The target is a DUF503 domain-containing protein from a Bacillota bacterium, and the sequence used here may be just one domain of it.

Target sequence: MVVGTLRVTLSLDGAQSLKEKRRIVQSLVQRLHNEFPVSVSEVDDHEVWTRATLGVAYVSNDGRHADRVLAQVVRYLEREREAYVVDYEVEIR

The binder is a helical minibinder of 94 residues.

Starting design: SEEEEILKEQVEKLKEIFEIFKELGITDKEEARKKMGELLAPLLKEYGVKDEKKAQDYIDGEAAKFRNLVKRGLSPEEELLEILAEKLKEIRAN

Computed backbone of the complex, before any changes:
């Protein structure tokens, strides 16, 4: 059993309030849940409207498969227009 | 077409930057941001990018992608490089 984790930091260029940030983040989290077999939550920067940090987890029996799933999550986020990936870290445990 | 050649040129520049990251073995977050800033600054200036936050976000994002590839012993796929080149075009248009 392996657990893949992704910690991703997003810049929210268009957000001008915490309310607008929360809308953007809630939409992203829901879409990630719908598109991927992953657990997703905002894990840091809750009171900062210009930045969001998401935690993503995936349980697998194959570390290479977990890595590919998390890479697909990152590529999905790279296409997002309301949020911009500025950092991420993948760990396979 | 002329647009395709411009895109190919940008992709080739990004490949060259990746080869520098690979050669230097850059996996540290702060080293990656510093090096990417050095390598991209002339290009961003040439393109007349005015939004400093967007420029820094682009630098940070590219640094994160390249250091993660070096850490994993991988090379960037053409699709990734095309996405990154398209983001550069969008920053220029603003």
């Amino acid at each position: 059993m392996v657990v893949g984790t992704l910690r991703v930091t997003l810049s929210l260029d268009g957000a001008q309030s915490l309310k607008e940030k929360r809308r953007i983040v809630q939409s992203l989290v829901q879409r990630l849940h719908n598109e991927f077999p992953v657990s997703v939550s905002e894990v840091d920067d809750h009171e900062v409207w210009t930045r969001a940090t998401l935690g993503v987890a995936y349980v697998s029996n194959d570390g290479r498969h977990a890595d590919r799933v998390l890479a697909q999550v990152v590529r999905y986020l790279e296409r997002e227009r309301e949020a911009y990936v500025v950092d991420y870290e993948v760990e396979i445990r | 077409s002329e647009e395709e050649e411009i895109l190919k040129e940008q992709v080739e520049k990004l490949k060259e930057i990746f080869e520098i990251f690979k050669e230097l073995g850059i996996t540290d977050k702060e080293e990656a941001r510093k090096k990417m800033g050095e390598l991209l600054a002339p290009l961003l200036k040439e393109y007349g990018v005015k939004d400093e936050k967007k420029a820094q976000d682009y630098i940070d994002g590219e640094a994160a992608k390249f250091r993660n590839l070096v850490k994993r012993g991988l090379s960037p796929e053409e699709e990734l490089l095309e996405i990154l080149a398209e983001k550069l075009k969008e920053i220029r248009a603003n």

The site on the target spans a helix, from Asp67 to Arg79, and the strand residues from Tyr84 to Ile92, with Ser11 and Asp13 nearby. All structures and binding effects described here are computed predictions, not measurements. Each variant is compared with the parent sequence, meaning the best design up to that point.

## Variant 1: D60P

Asp60, in the binder's third helix, rests against the target's Val86. What happens with proline in its place?

Prediction: Binding is greatly reduced, and the variant cannot be placed on the target with confidence. Proline lacks the backbone NH that a helix needs for hydrogen bonding, so it probably distorts the helix carrying much of the interface.

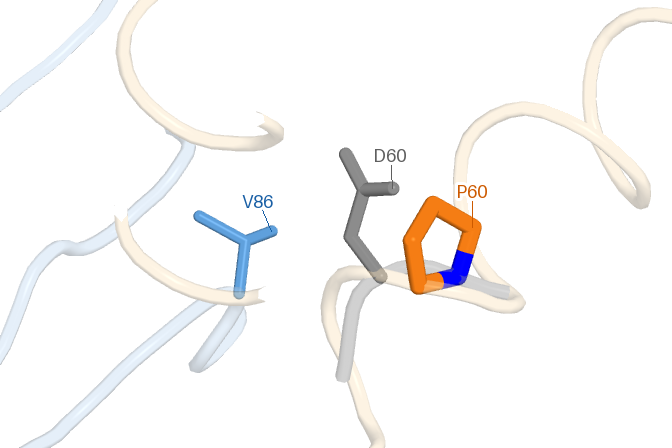
D60P laid onto the parent's pose near target Val86, with the old side chain in gray, the new one in orange and target residues in blue. These views use one predicted model apiece and draw its polar contacts as dashes; the text follows the consensus of the predictions, so the two can differ.

## Variant 2: A64I

One turn along, the binder's Ala64 lies against target Asp87 and Tyr88. How does the larger isoleucine fare?

Prediction: Binding is reduced. Ile64 touches the same residues, but the binder shifts, and its Lys53 and Asp57 lose their hydrogen bonds to target Ser11. Although contacts form elsewhere, the branched side chain seems too bulky for this close approach.

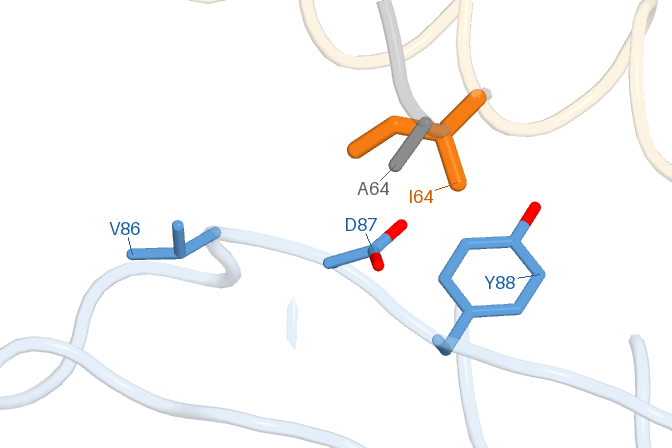
A64I beside target Val86, Asp87 and Tyr88.

## Variant 3: D57K

Asp57, in the binder's third helix, hydrogen-bonds to target Ser11 and touches Tyr84 and Val86. What does reversing its charge do?

Prediction: Binding is improved, and D57K enters the parent sequence. Lys57 forms a salt bridge with target Asp13 and stays against Tyr84, adding a hydrogen bond to it from the backbone. The Ser11 bonds are lost, while farther along the binder's Arg72 gains contact with target Ile92. A long, positive side chain likely suits the neighborhood of Asp13 better than another acid.

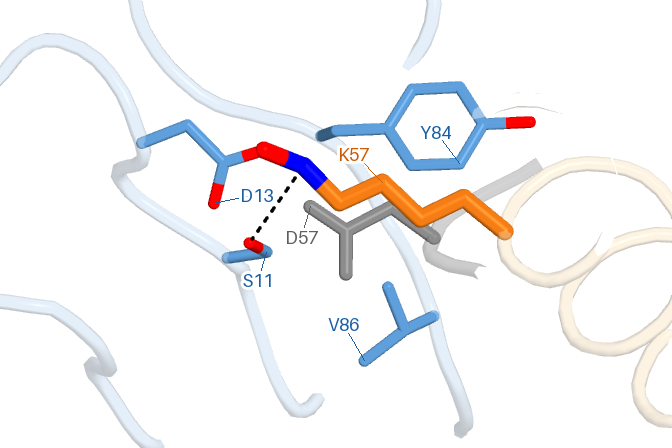
D57K with target Ser11, Asp13, Tyr84 and Val86.

## Variant 4: R72Q

Near the end of the third helix, binder Arg72 pairs with target Asp67 and leans on Ile92. Can neutral glutamine do the same job?

Prediction: A large reduction in binding follows, with no reliable placement of the binder. Glutamine is shorter and cannot form a salt bridge, which suggests that arginine helps anchor this end of the helix.

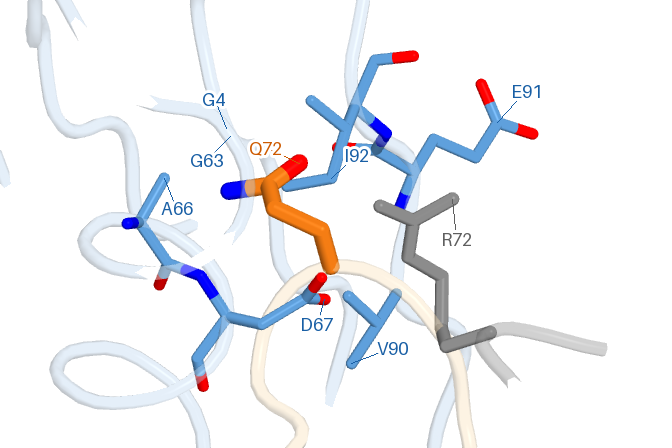
R72Q laid onto the parent's pose, near target Asp67, Val90, Glu91 and Ile92.

## Variant 5: K65R

Lys65, in the binder's third helix, forms a salt bridge with target Glu78. Does it matter which positive residue sits here?

Prediction: Arginine improves binding, and K65R is carried forward. The salt bridge to Glu78 remains, so the contacts alone do not explain the gain. Arginine's broad guanidinium group may engage the carboxylate more favorably.

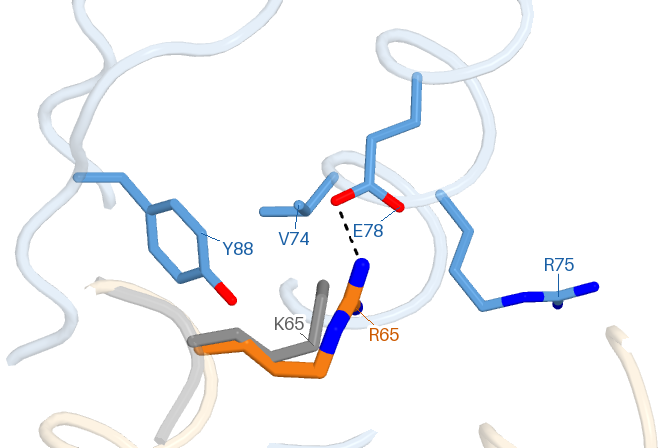
K65R among target Val74, Arg75, Glu78 and Tyr88.

## Variant 6: L80D

Leu80, in the binder's fourth helix, has no lasting contact with the target. What comes of an aspartate here?

Prediction: Binding is improved, so the parent sequence takes on L80D. Asp80 forms a salt bridge with target Arg75, while the binder's Glu82 and Glu86 give up theirs to that arginine, and Glu86 also lets go of target Arg79. Binder Lys57 and Asp60 gain contact with target Val86. Position 80 may simply be a better place from which to offer Arg75 a negative charge.

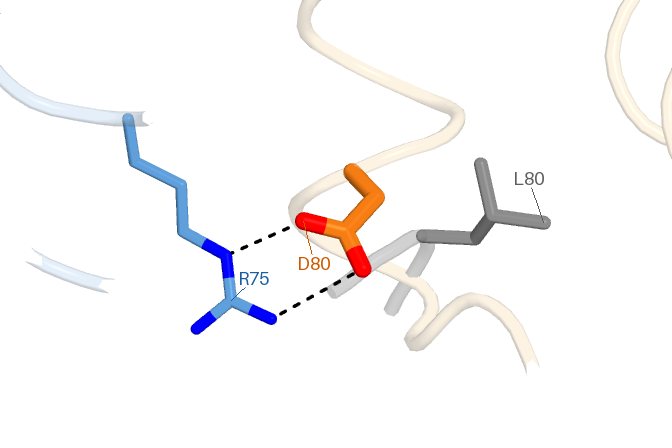
L80D and target Arg75.

## Variant 7: K71W

Lys71, in the binder's third helix, makes salt bridges with target Glu89 and Glu91 and a hydrogen bond to the backbone of Val90. What if it becomes tryptophan?

Prediction: Binding is sharply reduced. Trp71 finds no stable partner, and neighboring binder Arg72 comes away from target Ile92. This acidic stretch of strand appears to favor a flexible, positive side chain over a large neutral ring.

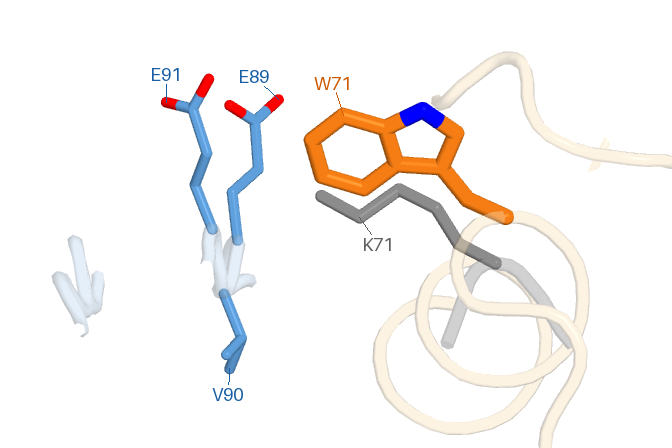
K71W alongside target Glu89, Val90 and Glu91.

## Variant 8: E79Q

Glu79, in the binder's fourth helix, lies against target Arg75 and forms salt bridges with both Arg75 and Arg79. Is glutamine, similar in shape but uncharged, equivalent?

Prediction: The edit reduces binding. Gln79 still touches Arg75, but the salt bridges are gone. With the shape so little changed, the missing charge is the likely cause.

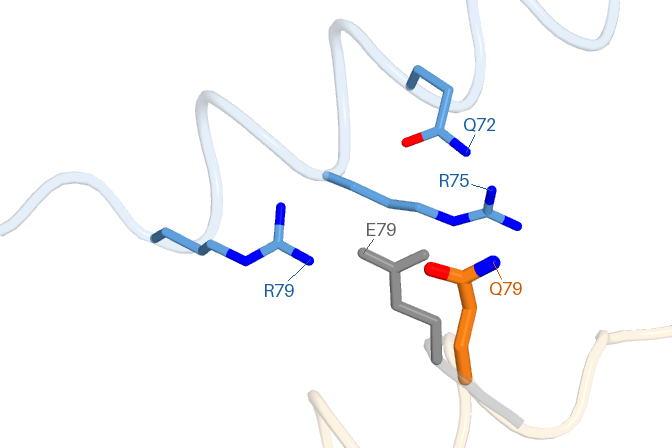
E79Q with target Gln72, Arg75 and Arg79.

## Variant 9: I83R

A turn farther on, binder Ile83 nestles against target Arg75 and Arg79, close to Glu78. How does an arginine behave there?

Prediction: Binding is reduced by a wide margin. Arg83 does pair with Glu78, but it also brings its positive charge close to Arg75, and binder Glu79 no longer lies against that residue. Repulsion and the loss of isoleucine's nonpolar fit probably outweigh the new salt bridge.

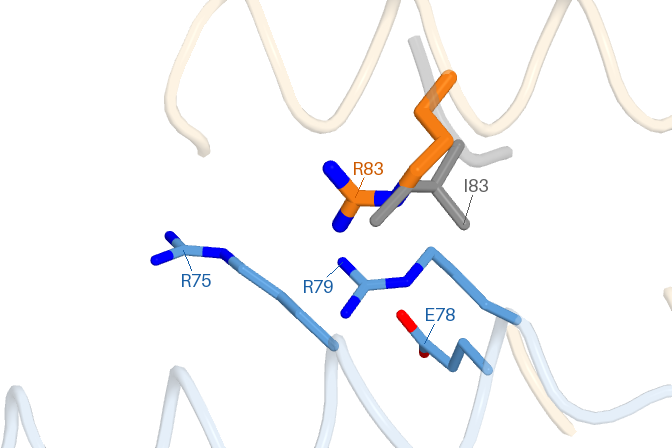
I83R facing target Arg75, Glu78 and Arg79.

## Variant 10: R72E

Binder Arg72 still holds its salt bridge to target Asp67 and its contact with Ile92. What is the effect of glutamate?

Prediction: Binding is strongly reduced. Glu72 touches target Glu91 and Ile92 and hydrogen-bonds to the Ile92 backbone, but the Asp67 bridge disappears. At the helix's other end, binder Lys57 and Asp60 leave target Val86. Together with R72Q, this points to a need for positive charge at this position.

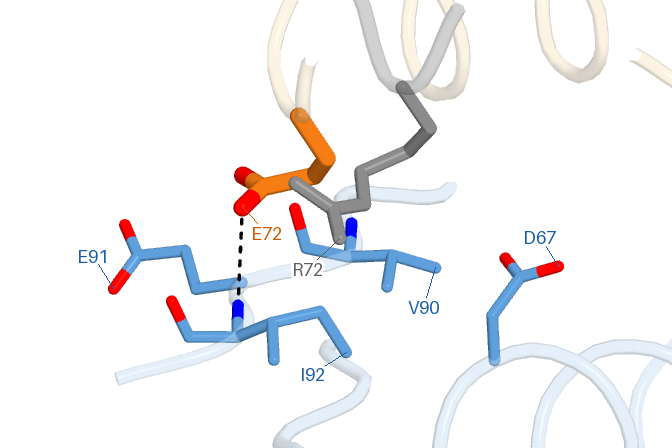
R72E near target Asp67, Val90, Glu91 and Ile92.

## Variant 11: R65Q

In the current parent sequence, binder Arg65 pairs with target Glu78, rests on Tyr88 and sits near the like-charged Arg75. What results from a neutral glutamine?

Prediction: There is a large reduction in binding. Gln65 retains only the Tyr88 contact, and the binder's Lys71, Arg72 and Leu74 lose contacts with target Val90, Ile92 and Asp67, respectively. Binder Lys87 picks up a salt bridge to Glu78, but apparently cannot make up for the one lost from position 65.

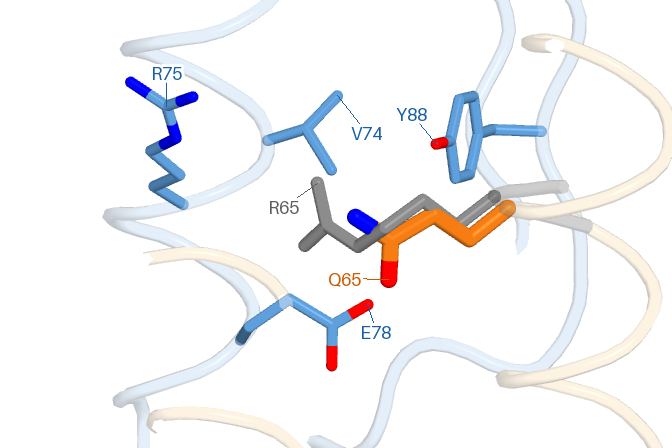
R65Q amid target Val74, Arg75, Glu78 and Tyr88.

## Variant 12: R65H

How does histidine, a polar ring, compare with binder Arg65 between target Glu78 and Tyr88?

Prediction: Binding is reduced, though less than with glutamine. His65 hydrogen-bonds to Tyr88, which may soften the loss, but makes no salt bridge to Glu78, and the same contacts of binder Lys71, Arg72 and Leu74 drop away. Being short and mostly uncharged, histidine is probably a poor partner for the glutamate.

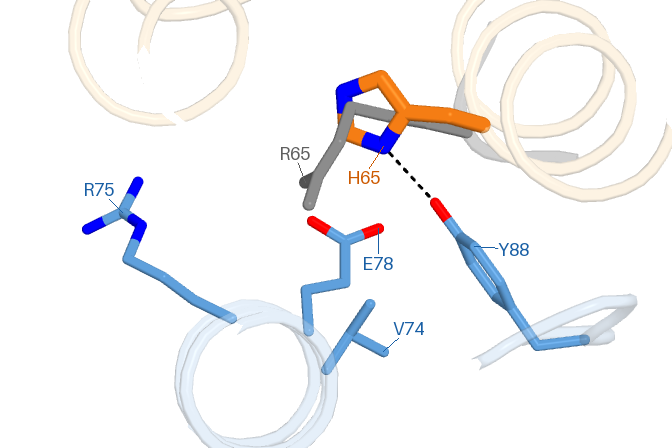
R65H with target Val74, Arg75, Glu78 and Tyr88.

## Variant 13: L7Y

Leu7 belongs to the binder's first helix and makes no persistent contact with the target. What does tyrosine do here?

Prediction: The variant shows improved binding and becomes the parent sequence. Tyr7 stays clear of the target too, so the interface contacts offer no explanation. An effect on the packing of the binder's own helices is possible, but speculative.

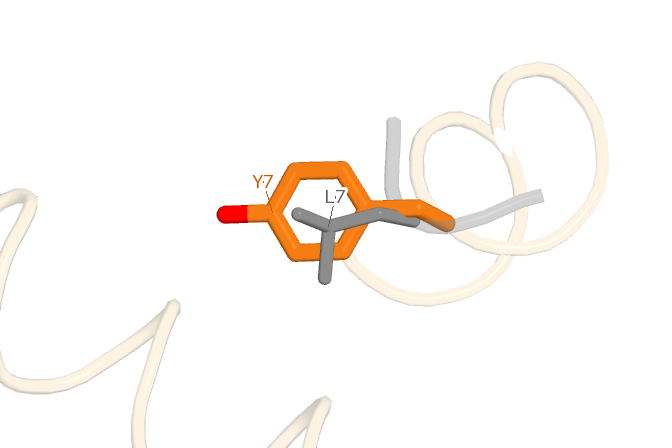
L7Y, with no target residue near enough to be drawn.

## Variant 14: K53E

Lys53, in the binder's third helix, hydrogen-bonded to target Ser11 in the starting design but now has no regular partner. Does its charge matter?

Prediction: Binding is essentially unchanged, and the parent sequence keeps Lys53. Glu53 sits near the like-charged target Asp13, while binder Glu90 gains a salt bridge to target Arg81. These effects may cancel, or both may be minor at the rim of the site.

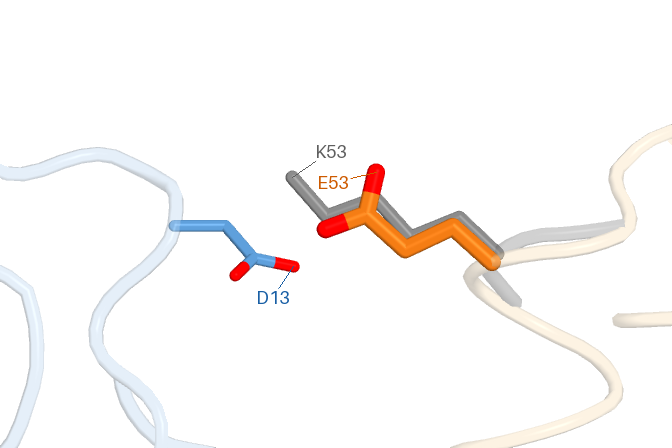
K53E and target Asp13.

## Variant 15: A64G

Binder Ala64 meets target Asp87 and Tyr88 with only a methyl group for a side chain. What happens when glycine removes it?

Prediction: Binding is greatly reduced. Gly64 hardly reaches either residue, binder Lys29 loses its salt bridge to Asp87, and binder Lys71 and Arg72 lose contacts farther along the target strand. Glycine likely leaves a gap and loosens the helix. Since isoleucine also fell short, alanine seems to match the available space.

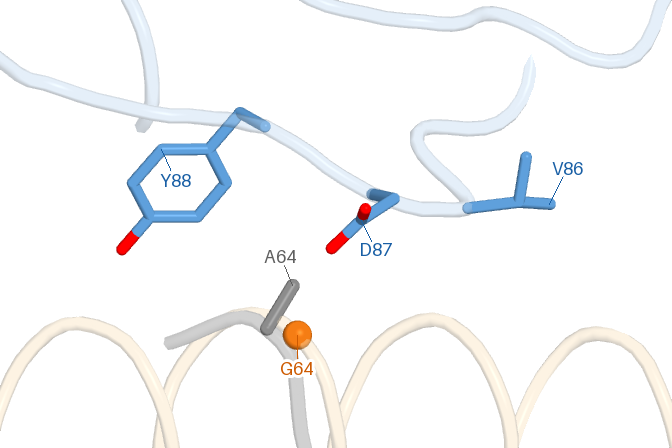
A64G beside target Val86, Asp87 and Tyr88.

## Variant 16: E77K

Glu77, in the loop before the binder's fourth helix, forms a salt bridge with target Arg75. How is lysine received?

Prediction: Reversing the charge reduces binding. Lys77 only grazes Arg75, and binder Lys87 loses its hydrogen bond to the backbone of target Glu78. The likely reason is that an attractive pair has become a repulsive one.

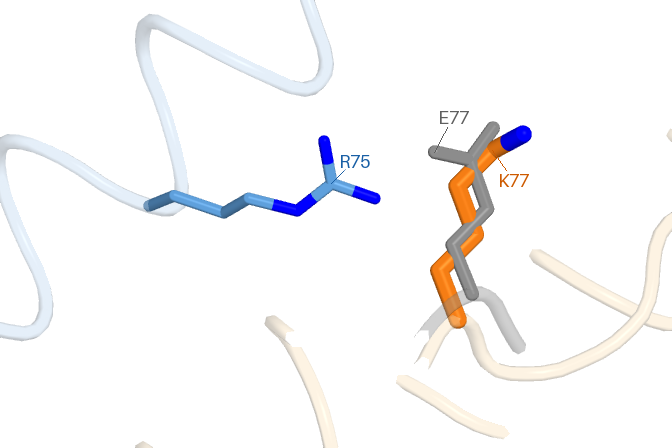
E77K near target Arg75.

## Variant 17: E79W

Binder Glu79 lies against target Arg75 and Arg79 and forms salt bridges with both. Aromatic rings can stack on arginine, so how does tryptophan compare?

Prediction: Binding is heavily reduced. Trp79 touches Arg75 but loses Arg79 and the salt bridges. As with glutamine, the absent charge probably matters, and the ring's bulk may account for the larger penalty.

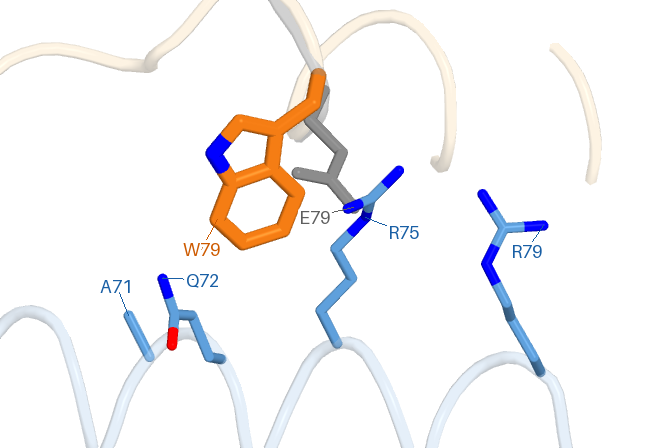
E79W with target Ala71, Gln72, Arg75 and Arg79.

## Variant 18: K87E

Lys87, in the binder's fourth helix, lies along target Glu78 and Tyr84 and hydrogen-bonds to the Glu78 backbone. What changes with glutamate?

Prediction: Binding is reduced, and the edit is left behind. Glu87 makes only faint contact with either residue. It is shorter than lysine, cannot donate the hydrogen bond and is probably repelled by Glu78.

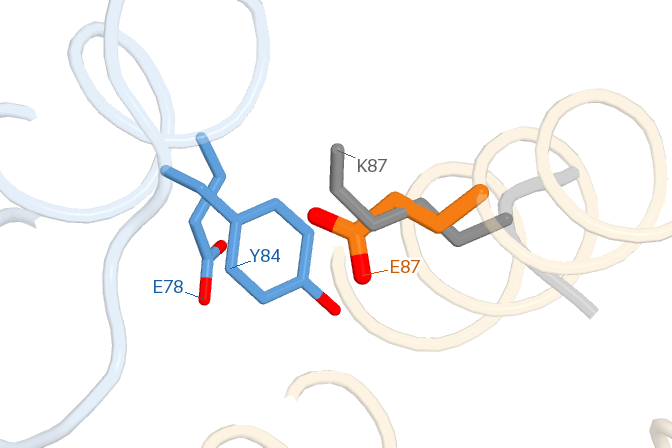
K87E next to target Glu78 and Tyr84.

## The design and its target

The best design overall is variant 13, which carries L7Y/D57K/K65R/L80D. Its predicted binding is greatly improved over the starting design, and its interface is modelled with confidence.

Final sequence: SEEEEIYKEQVEKLKEIFEIFKELGITDKEEARKKMGELLAPLLKEYGVKDEKKAQKYIDGEAARFRNLVKRGLSPEEEDLEILAEKLKEIRAN

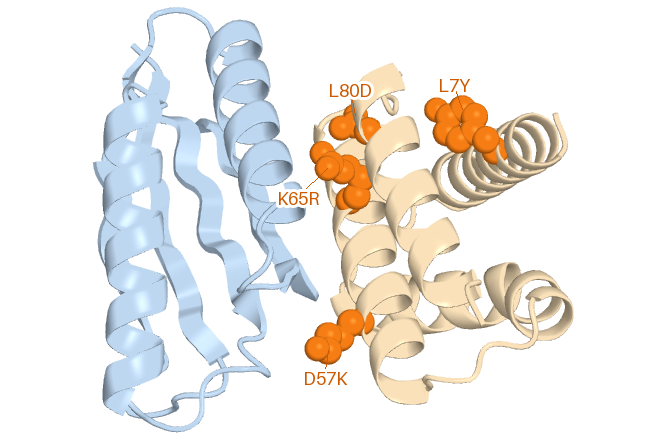
The final complex, with the target in pale blue, the binder in pale orange and the side chains that differ from the start as orange spheres.

The predictions favor a binder whose third helix presents long, positive side chains to the target's acids: Lys57 to Asp13, Arg65 to Glu78, Lys71 to Glu89 and Arg72 to Asp67. Between them, binder position 64 does best with alanine, fitted against target Asp87 and Tyr88. Binder Lys29, Arg67 and Asn68 also hold the target strand in the model, though no variant tests them.

Around target Arg75 and Arg79, the favored charge is the opposite, supplied by binder Glu77, Glu79 and Asp80, with nonpolar Ile83 alongside. Beyond that patch, binder Lys87 suits the Glu78 backbone and Tyr84 of the target. Binder position 53 tolerates either charge, and Tyr7 is favored for reasons the contacts leave open.

The predictions argue against proline or glycine in the middle of the third helix, extra bulk at binder position 64, positive charge at 77 or 83, and an acid at 87. They also disfavor neutralizing or reversing the charges that pair with the target, even when the replacement makes a new contact of its own.